# Fitting a minibinder to a bacterial gamma carbonic anhydrase family protein

A proline in a surface loop is the landmark of this site on the target, a bacterial gamma carbonic anhydrase family protein. Beside it lies the chain's leucine-rich, partly helical tail. The binder has 70 residues, with three strands and a helix.

Target: MILEYQGKFPKLDPSVFVANTATIVGDVEIGYGSSVWFGAVIRGDFKQIRIGEKVSIQDNCVLHIDRVRSPIVIGNEVTVGHRAVLHGCKIGNLCLIGMGSVVMDDVKIGDECIIAGGSLVPPGTEIPARTLVMGIPAKPRREITEEDLKMIKAGVEEYYHLSRNYLLHSINPYSLKEVLDGKK

Starting binder: MKETTEYFNKMVRMSEDKELFATVRQKASGKGVTFKIKKAVDNKGNKVTKEELKAIKDQVSKDIQRRLNQ

Here is the predicted structure of the unmutated complex.
């Protein structure tokens, strides 16, 4: 579902794949080649959410903002892994936000970072570029290597091509006929 | 019958190097399905031509008809 809130309708580049079970509300902008997967919720009803190019917001992700905290800004070529929670944060380019991680209010993540799966990044944390962080609470563990960066880019390209296949073939979990017939 | 409105994006490939992208507003009721192309661009971000817009509409119509028959 793509919903207006208080006069603001989500602005999606036409190349963006949105799964039919995803929900996008209000002041949200999503750039070229990005995708929003099944069960994801992006709710721009307190402040704006800005998502760059070739970003995947994977299955069951939640993106929301507190009324008094930072808006969400995500750069380009970012993977937001399954079931991640982003709340009022800024993320640079070429980042991997690991599945099941939590990124809290006023967090700033530099370019080329990895948030390991299942990690919790506490409010106000600033992560410099090319850092891998891990844990609850997340702590710096090492710098990003060239092999890490290749893995990040490969994952970005994988989801970019996957989303285009969904757009090309109009893949849908439900038939329009079933919806129209009502069965009742 | 209750009317439903759905927005979705569609890609139409014209050639190996020419891809068209469109935002579609679909409306469905017990009486049938209608749609409108809300925005359409090519893979370089340029506005589509009249011929390209027709190709998008034709493909969206075919896709809707196929889904209705499934």
């Amino acid at each position: 579902m793509i919903l207006e809130y208080q006069g603001k309708f989500p602005k999606l580049d036409p190349s963006v794949f949105v799964a039919n079970t995803a929900t996008i509300v209000g002041d949200v902008e999503i750039g070229y080649g990005s995708s929003v997967w099944f069960g994801a919720v992006i709710r721009g009803d307190f402040k704006q959410i800005r998502i760059g190019e070739k970003v995947s917001i994977q299955d069951n992700c939640v993106l929301h903002i507190d009324r008094v905290r930072s808006p969400i800004v995500i750069g380009n070529e970012v993977t937001v892994g399954h079931r991640a929670v982003l709340h009022g944060c800024k993320i640079g380019n070429l980042c991997l936000i690991g599945m099941g991680s939590v990124v809290m209010d006023d967090v700033k993540i530099g370019d080329e970072c990895i948030i390991a799966g299942g990690s919790l990044v506490p409010p106000g944390t600033e992560i410099p570029a090319r850092t891998l962080v891990m844990g609850i609470p997340a702590k710096p563990r090492r710098e990003i290597t060239e092999e890490d960066l290749k893995m990040i880019k490969a994952g970005v390209e994988e989801y970019y091509h996957l989303s285009r296949n969904y757009l090309l073939h109009s893949i849908n979990p439900y038939s329009l006929k079933e919806v129209l017939d009502g069965k009742k | 019958m209750k009317e439903t409105t759905e927005y979705f994006n569609k890609m139409v490939r014209m050639s190996e190097d020419k891809e068209l992208f469109a935002t579609v507003r679909q409306k469905a009721s017990g009486k049938g399905v209608t749609f409108k192309i809300k925005k359409a661009v090519d893979n370089k971000g340029n506005k589509v031509t009249k011929e390209e817009l027709k190709a998008i509409k034709d493909q969206v119509s075919k896709d809707i008809q196929r889904r209705l028959n499934q």

All structures and binding outcomes here are predictions, with no experiment behind them. Each mutant is compared with the parent, the best design so far. Changes are always in the binder, and residues numbered above 70 are always the target's.

## T4→I/F21→N

T4, in the first strand, has no stable contact. F21, in the second, rests on the target's P14, S15 and L167. How does this mutant compare with the parent?

Prediction: It binds better and becomes the parent.

N21 keeps the target's P14 and S15, trading L167 for a hydrogen bond to R164, while I4 finds no steady partner. The new bond may help, but neither change is tested alone.

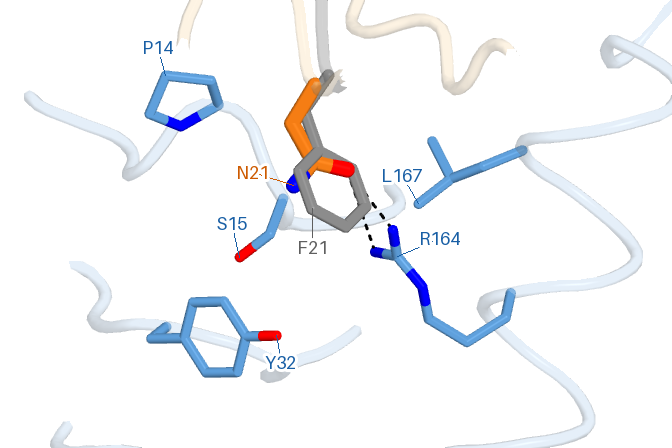
F21→N near target P14, S15, R164 and L167, with the old side chain gray, the new one orange and target residues blue. The close-ups each come from a single predicted structure, whose polar contacts are dashed; the description keeps to bonds found in a majority of the models.

## N9→S/E19→H/R67→H/Q70→R

First-strand N9 hydrogen-bonds to the target backbone at D13, P14 and V16, and second-strand E19 forms a salt bridge with R164. Helix residue R67 grazes N172, and terminal Q70 grazes S175. Should I worry about these changes?

Prediction: Yes, binding worsens sharply.

No reliable pose emerges. Serine may be too short to replace asparagine's bonds, and histidine lacks glutamate's negative charge.

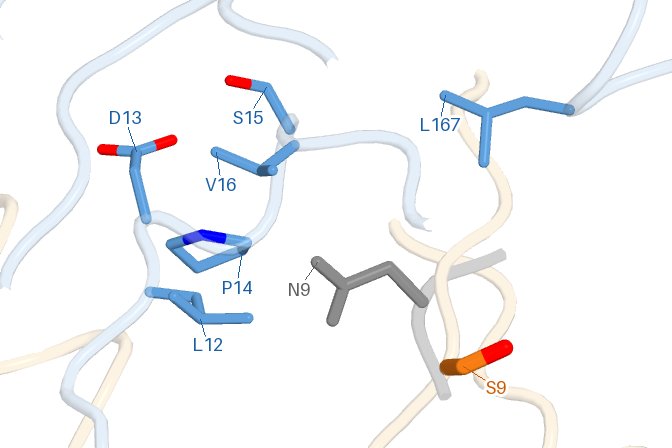
N9→S beside the target's L12 to V16 and L167.

## E19→D/A22→E

In the second strand, E19 pairs with R164 and A22 just brushes the target's P14. Is this mutant a stronger or a weaker binder?

Prediction: A much weaker one.

Its placement is uncertain. Aspartate keeps the charge but may not reach R164, and glutamate may fit poorly beside the proline.

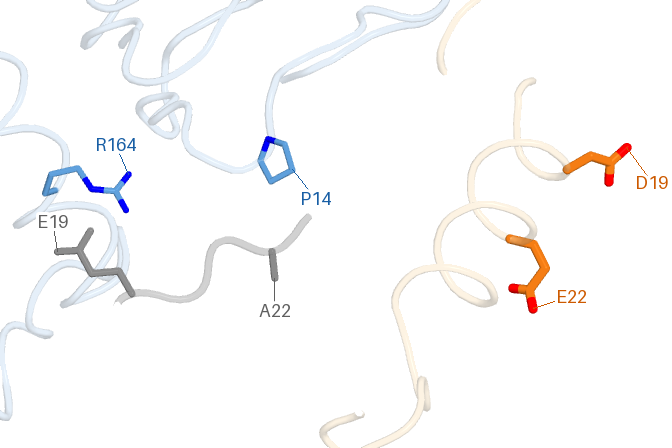
E19→D/A22→E laid onto the parent's pose, with target P14 and R164.

## N21→F/N43→Q/D63→F

N21 touches the target's P14 and S15 and bonds to R164. Loop residue N43 skims the target's Y32, and helix residue D63 hydrogen-bonds to S170. If I can only afford improvements, does this mutant qualify?

Prediction: It doesn't; binding goes down.

There is no dependable pose to explain why. Both phenylalanines remove hydrogen-bonding groups, but the responsible change is unclear.

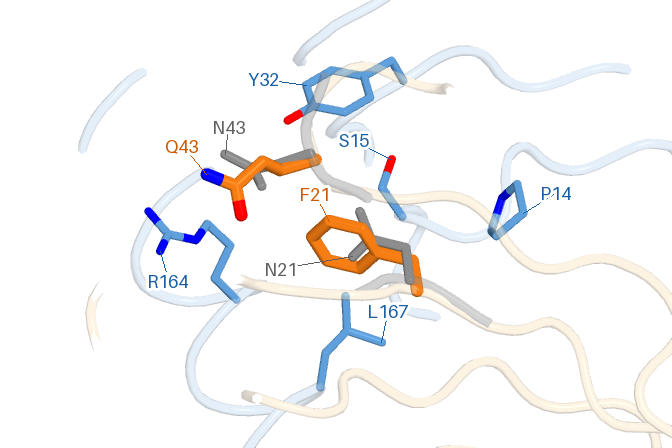
N21→F and N43→Q with target P14, S15, Y32, R164 and L167.

## M11→A/N21→F/Q26→L

First-strand M11 lies against R164, L167 and L168. N21 bonds to R164 beside the target's P14 and S15, and second-strand Q26 has no lasting contact. Would you expect these changes to help?

Prediction: Yes, greatly, and this mutant becomes the parent.

The binder shifts. A11 keeps both leucines and bonds backbone to backbone with L167, F21 regains L167, and L26 meets P173 and L176. The binder's M1 and I4 now reach the target's tail, although the hydrogen bonds to S170 disappear.

Better nonpolar coverage is a plausible reason. Since N21→F also appears in the previous mutant, its value seems to depend on the accompanying changes.

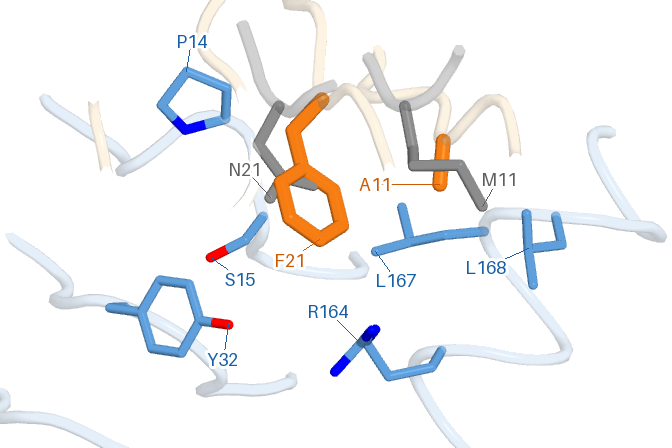
N21→F and M11→A with target P14, S15, R164, L167 and L168.

## F8→L/A22→L/L68→V

First-strand F8 covers I171 and P173, A22 grazes the target's P14, and helix residue L68 touches V179 and L180. How does binding compare after these changes?

Prediction: It is far worse.

The pose moves. L8 has no stable contact, L22 still only grazes the proline, and V68 skims K177 and L180. The binder's M1 loses E178 and V179. The smaller side chains at 8 and 68 probably leave nonpolar surface uncovered.

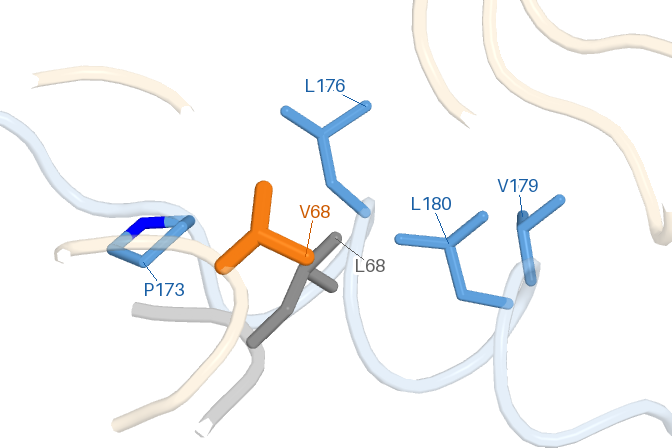
L68→V with target P173, L176, V179 and L180.

## Y7→H/F8→I/A11→V/V12→L

In the first strand, Y7 touches the target's F9, F8 covers I171 and P173, A11 sits against L167 and L168, and V12 brushes L168. Is there cause for concern?

Prediction: Yes, binding falls steeply.

No convincing complex forms. Shrinking two aromatic residues may cost packing, and branched valine could crowd the backbone bond to L167.

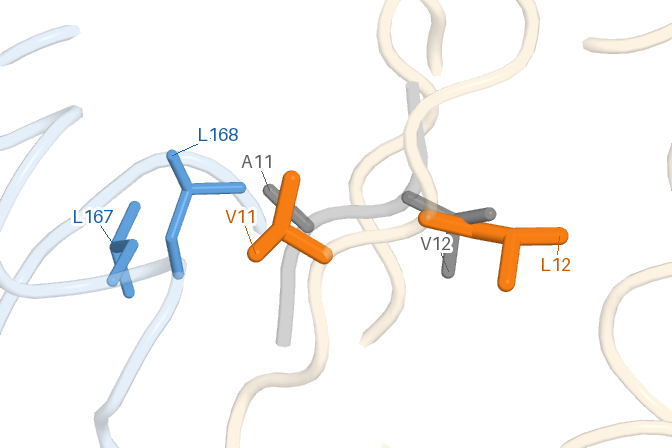
A11→V and V12→L beside target L167 and L168.

## I64→Y/R67→F

Both helix residues, I64 and R67, lean on L176. Do aromatic rings here make a stronger or a weaker binder?

Prediction: A far weaker one.

Both rings touch L176, and F67 adds K177 and L180. However, the binder's M1 loses E178 and V179, and I4 loses E178. The added bulk may displace the start of the binder chain.

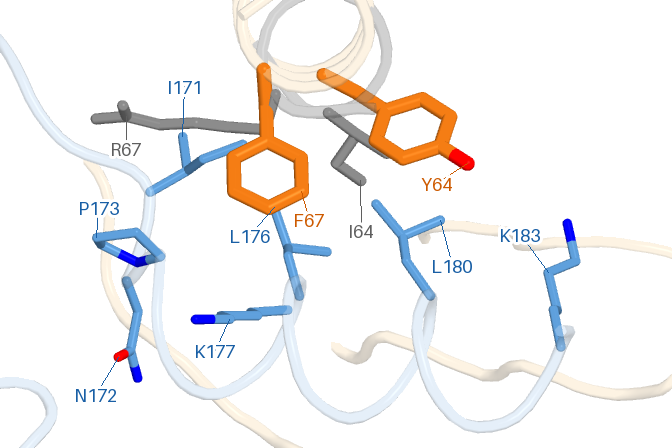
R67→F and I64→Y near target P173, L176, K177 and L180.

## E6→Y/A11→L/K39→N

First-strand E6 lies along P173 to S175, hydrogen-bonding to the backbone of Y174 and S175 and to the S175 side chain. A11 contacts L167 and L168, and third-strand K39 touches the target's P14. Does this mutant earn a place on a tight budget?

Prediction: No, binding drops a long way.

Y6 touches only V179, and the binder's M1 loses the tail. L11 keeps alanine's contacts and adds R164, while N39 stays on the proline. The lost glutamate bonds are the likeliest cause.

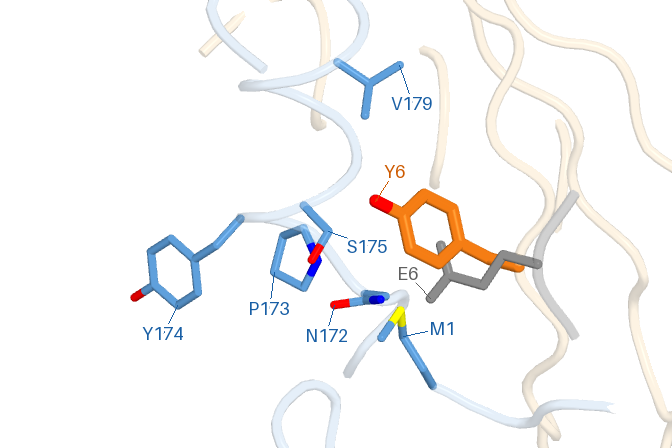
E6→Y near the target's N172, P173, Y174, S175 and V179.

## E6→Y/R13→K/K39→D

E6 bonds to Y174 and S175, first-strand R13 rests on L168, and K39 meets the target's P14. Should this combination help engagement?

Prediction: No, it should hinder it severely.

Y6 only skims Y174 and L176, K13 hardly reaches L168, and D39 stays on the proline. Both E6→Y mutants lose the same bonds, suggesting that a ring cannot replace this carboxylate.

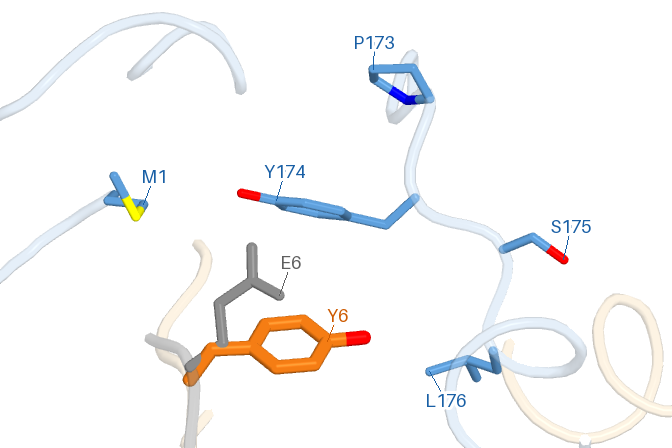
E6→Y with the target's P173, Y174, S175 and L176.

## I4→R/Y7→G/R13→W/F21→V

I4 touches S175 and E178, Y7 the target's F9, and R13 L168. F21 spans the target's P14, S15 and L167. Where does this mutant stand against the parent?

Prediction: It binds much worse.

No trustworthy pose remains. Glycine may loosen the strand, and glycine and valine each remove a contacting ring.

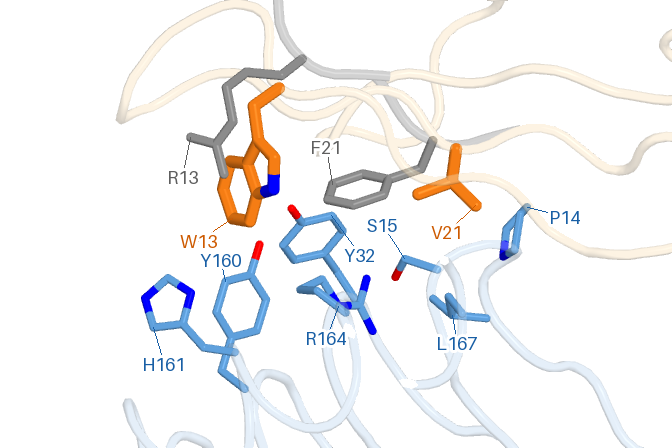
F21→V and R13→W near target P14, S15, R164 and L167.

## A11→S/F21→L/L26→I

A11 adjoins L167 and L168, F21 covers the target's P14, S15 and L167, and L26 contacts P173 and L176. Need I worry about such conservative changes?

Prediction: Yes, binding deteriorates badly.

The binder has no clear placement. Serine puts a hydroxyl beside two leucines, and the other changes reshape nonpolar contacts, so exact fit may matter.

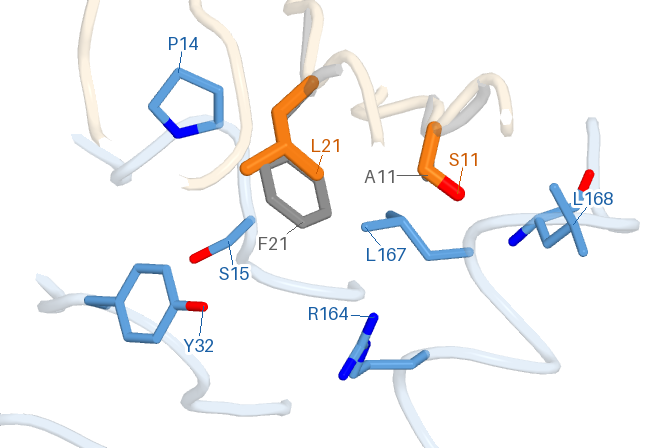
F21→L and A11→S near target P14, S15, L167 and L168.

## N9→Y/A28→T

N9 bonds to the backbone of the target's P14 loop, and second-strand A28 touches S175. Is the result stronger or weaker?

Prediction: Much weaker.

The pose is again unresolved. Neither serine nor tyrosine can copy asparagine's amide, which may explain why both mutants at position 9 fare poorly, though each carries other changes.

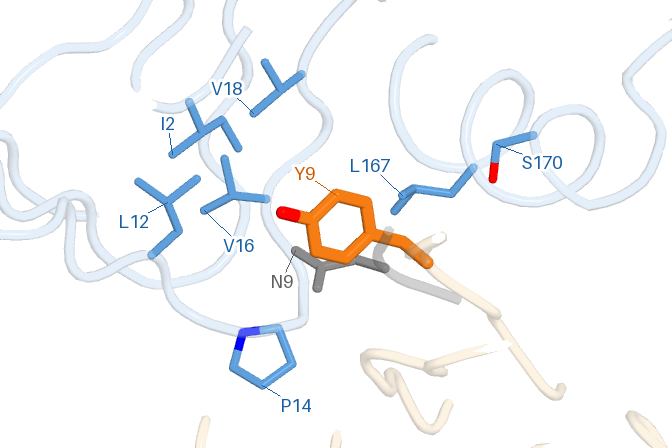
N9→Y among target I2, L12, P14, V16 and L167.

## F8→Y/A28→V/V41→K/Q59→R

F8 covers I171 and P173, A28 touches S175, and third-strand V41 meets the target's P14. Helix residue Q59 has no steady partner. Would this mutant qualify as an improvement?

Prediction: It qualifies; binding goes up, and it becomes the parent.

Y8 and V28 keep the old contacts, and R59 grazes L168. K41 retains the proline and adds the target's Y32 and a salt bridge with its D13. N9 loses its bond to the proline's backbone. The new charge pair is an attractive explanation, but it is not isolated.

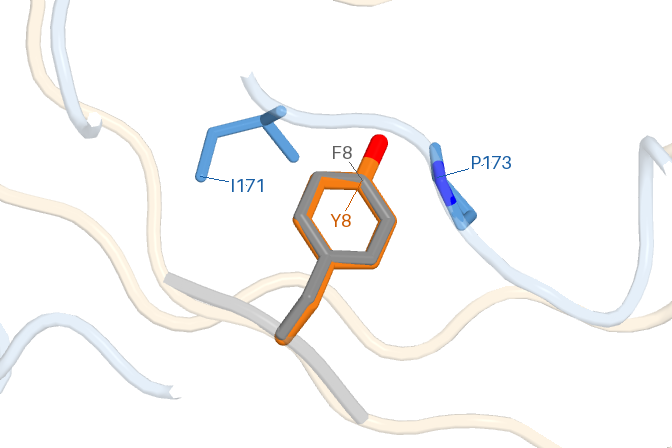
F8→Y against target I171 and P173.

## I4→M/K10→R/I64→V

I4 touches Y174, S175 and E178. First-strand K10 bonds to the backbone of L167 and L168 and rests on I171, while I64 contacts L176. Would you expect these changes to aid binding?

Prediction: No, they should weaken it greatly.

M4 moves to V179, R10 keeps its bonds but swaps I171 for S170, and V64 hardly reaches L176. E6 loses P173 and its bond to Y174. New bonds from the binder's R67 and Q70 to the tail apparently do not compensate.

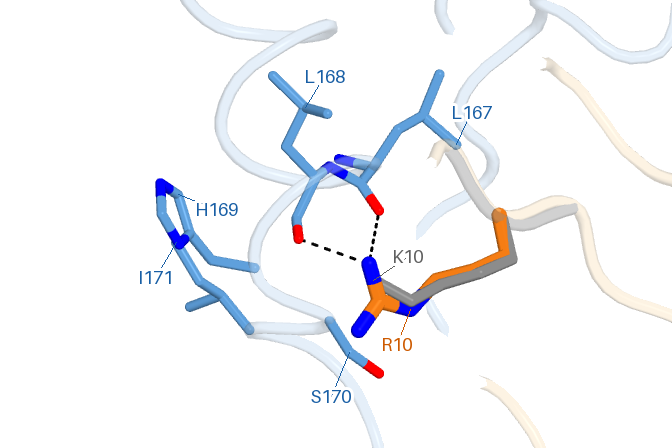
K10→R beside the target's L167 to I171.

## What the predictions favor

The best design comes from F8→Y/A28→V/V41→K/Q59→R and is predicted to bind far better than the start, with a confidently modelled interface. Overall it carries T4→I, F8→Y, M11→A, Q26→L, A28→V, V41→K and Q59→R.

Final binder: MKEITEYYNKAVRMSEDKELFATVRLKVSGKGVTFKIKKAKDNKGNKVTKEELKAIKDRVSKDIQRRLNQ

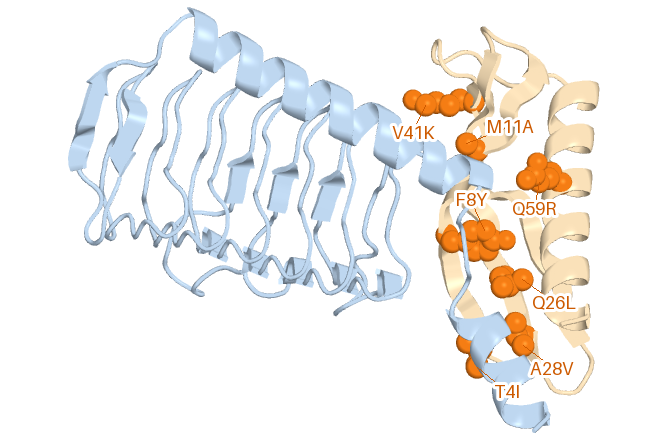
The final complex, with the target pale blue, the binder pale orange and side chains that differ from the start as orange spheres.

No mutant carries just one change, so these preferences are inferences. The predictions favor a first strand with short or flexible polar groups that reach the target backbone: E6 at Y174 and S175, N9 at the P14 loop, and K10 at L167 and L168. Alanine at 11 suits the close backbone pairing with L167.

Around these bonds, they favor rings at binder positions 7, 8 and 21, covering the target's F9, I171/P173 and P14/L167 respectively. Aliphatic I4, L26 and I64 line the tail. Complementary charges complete the interface, with E19 facing R164 and K41 facing the target's D13.

They argue against replacing E6, N9 or E19, shrinking the rings to aliphatic side chains, and putting aromatic bulk at 64 and 67 together. Even conservative changes can accompany large predicted losses, and a new contact may not repay those it displaces.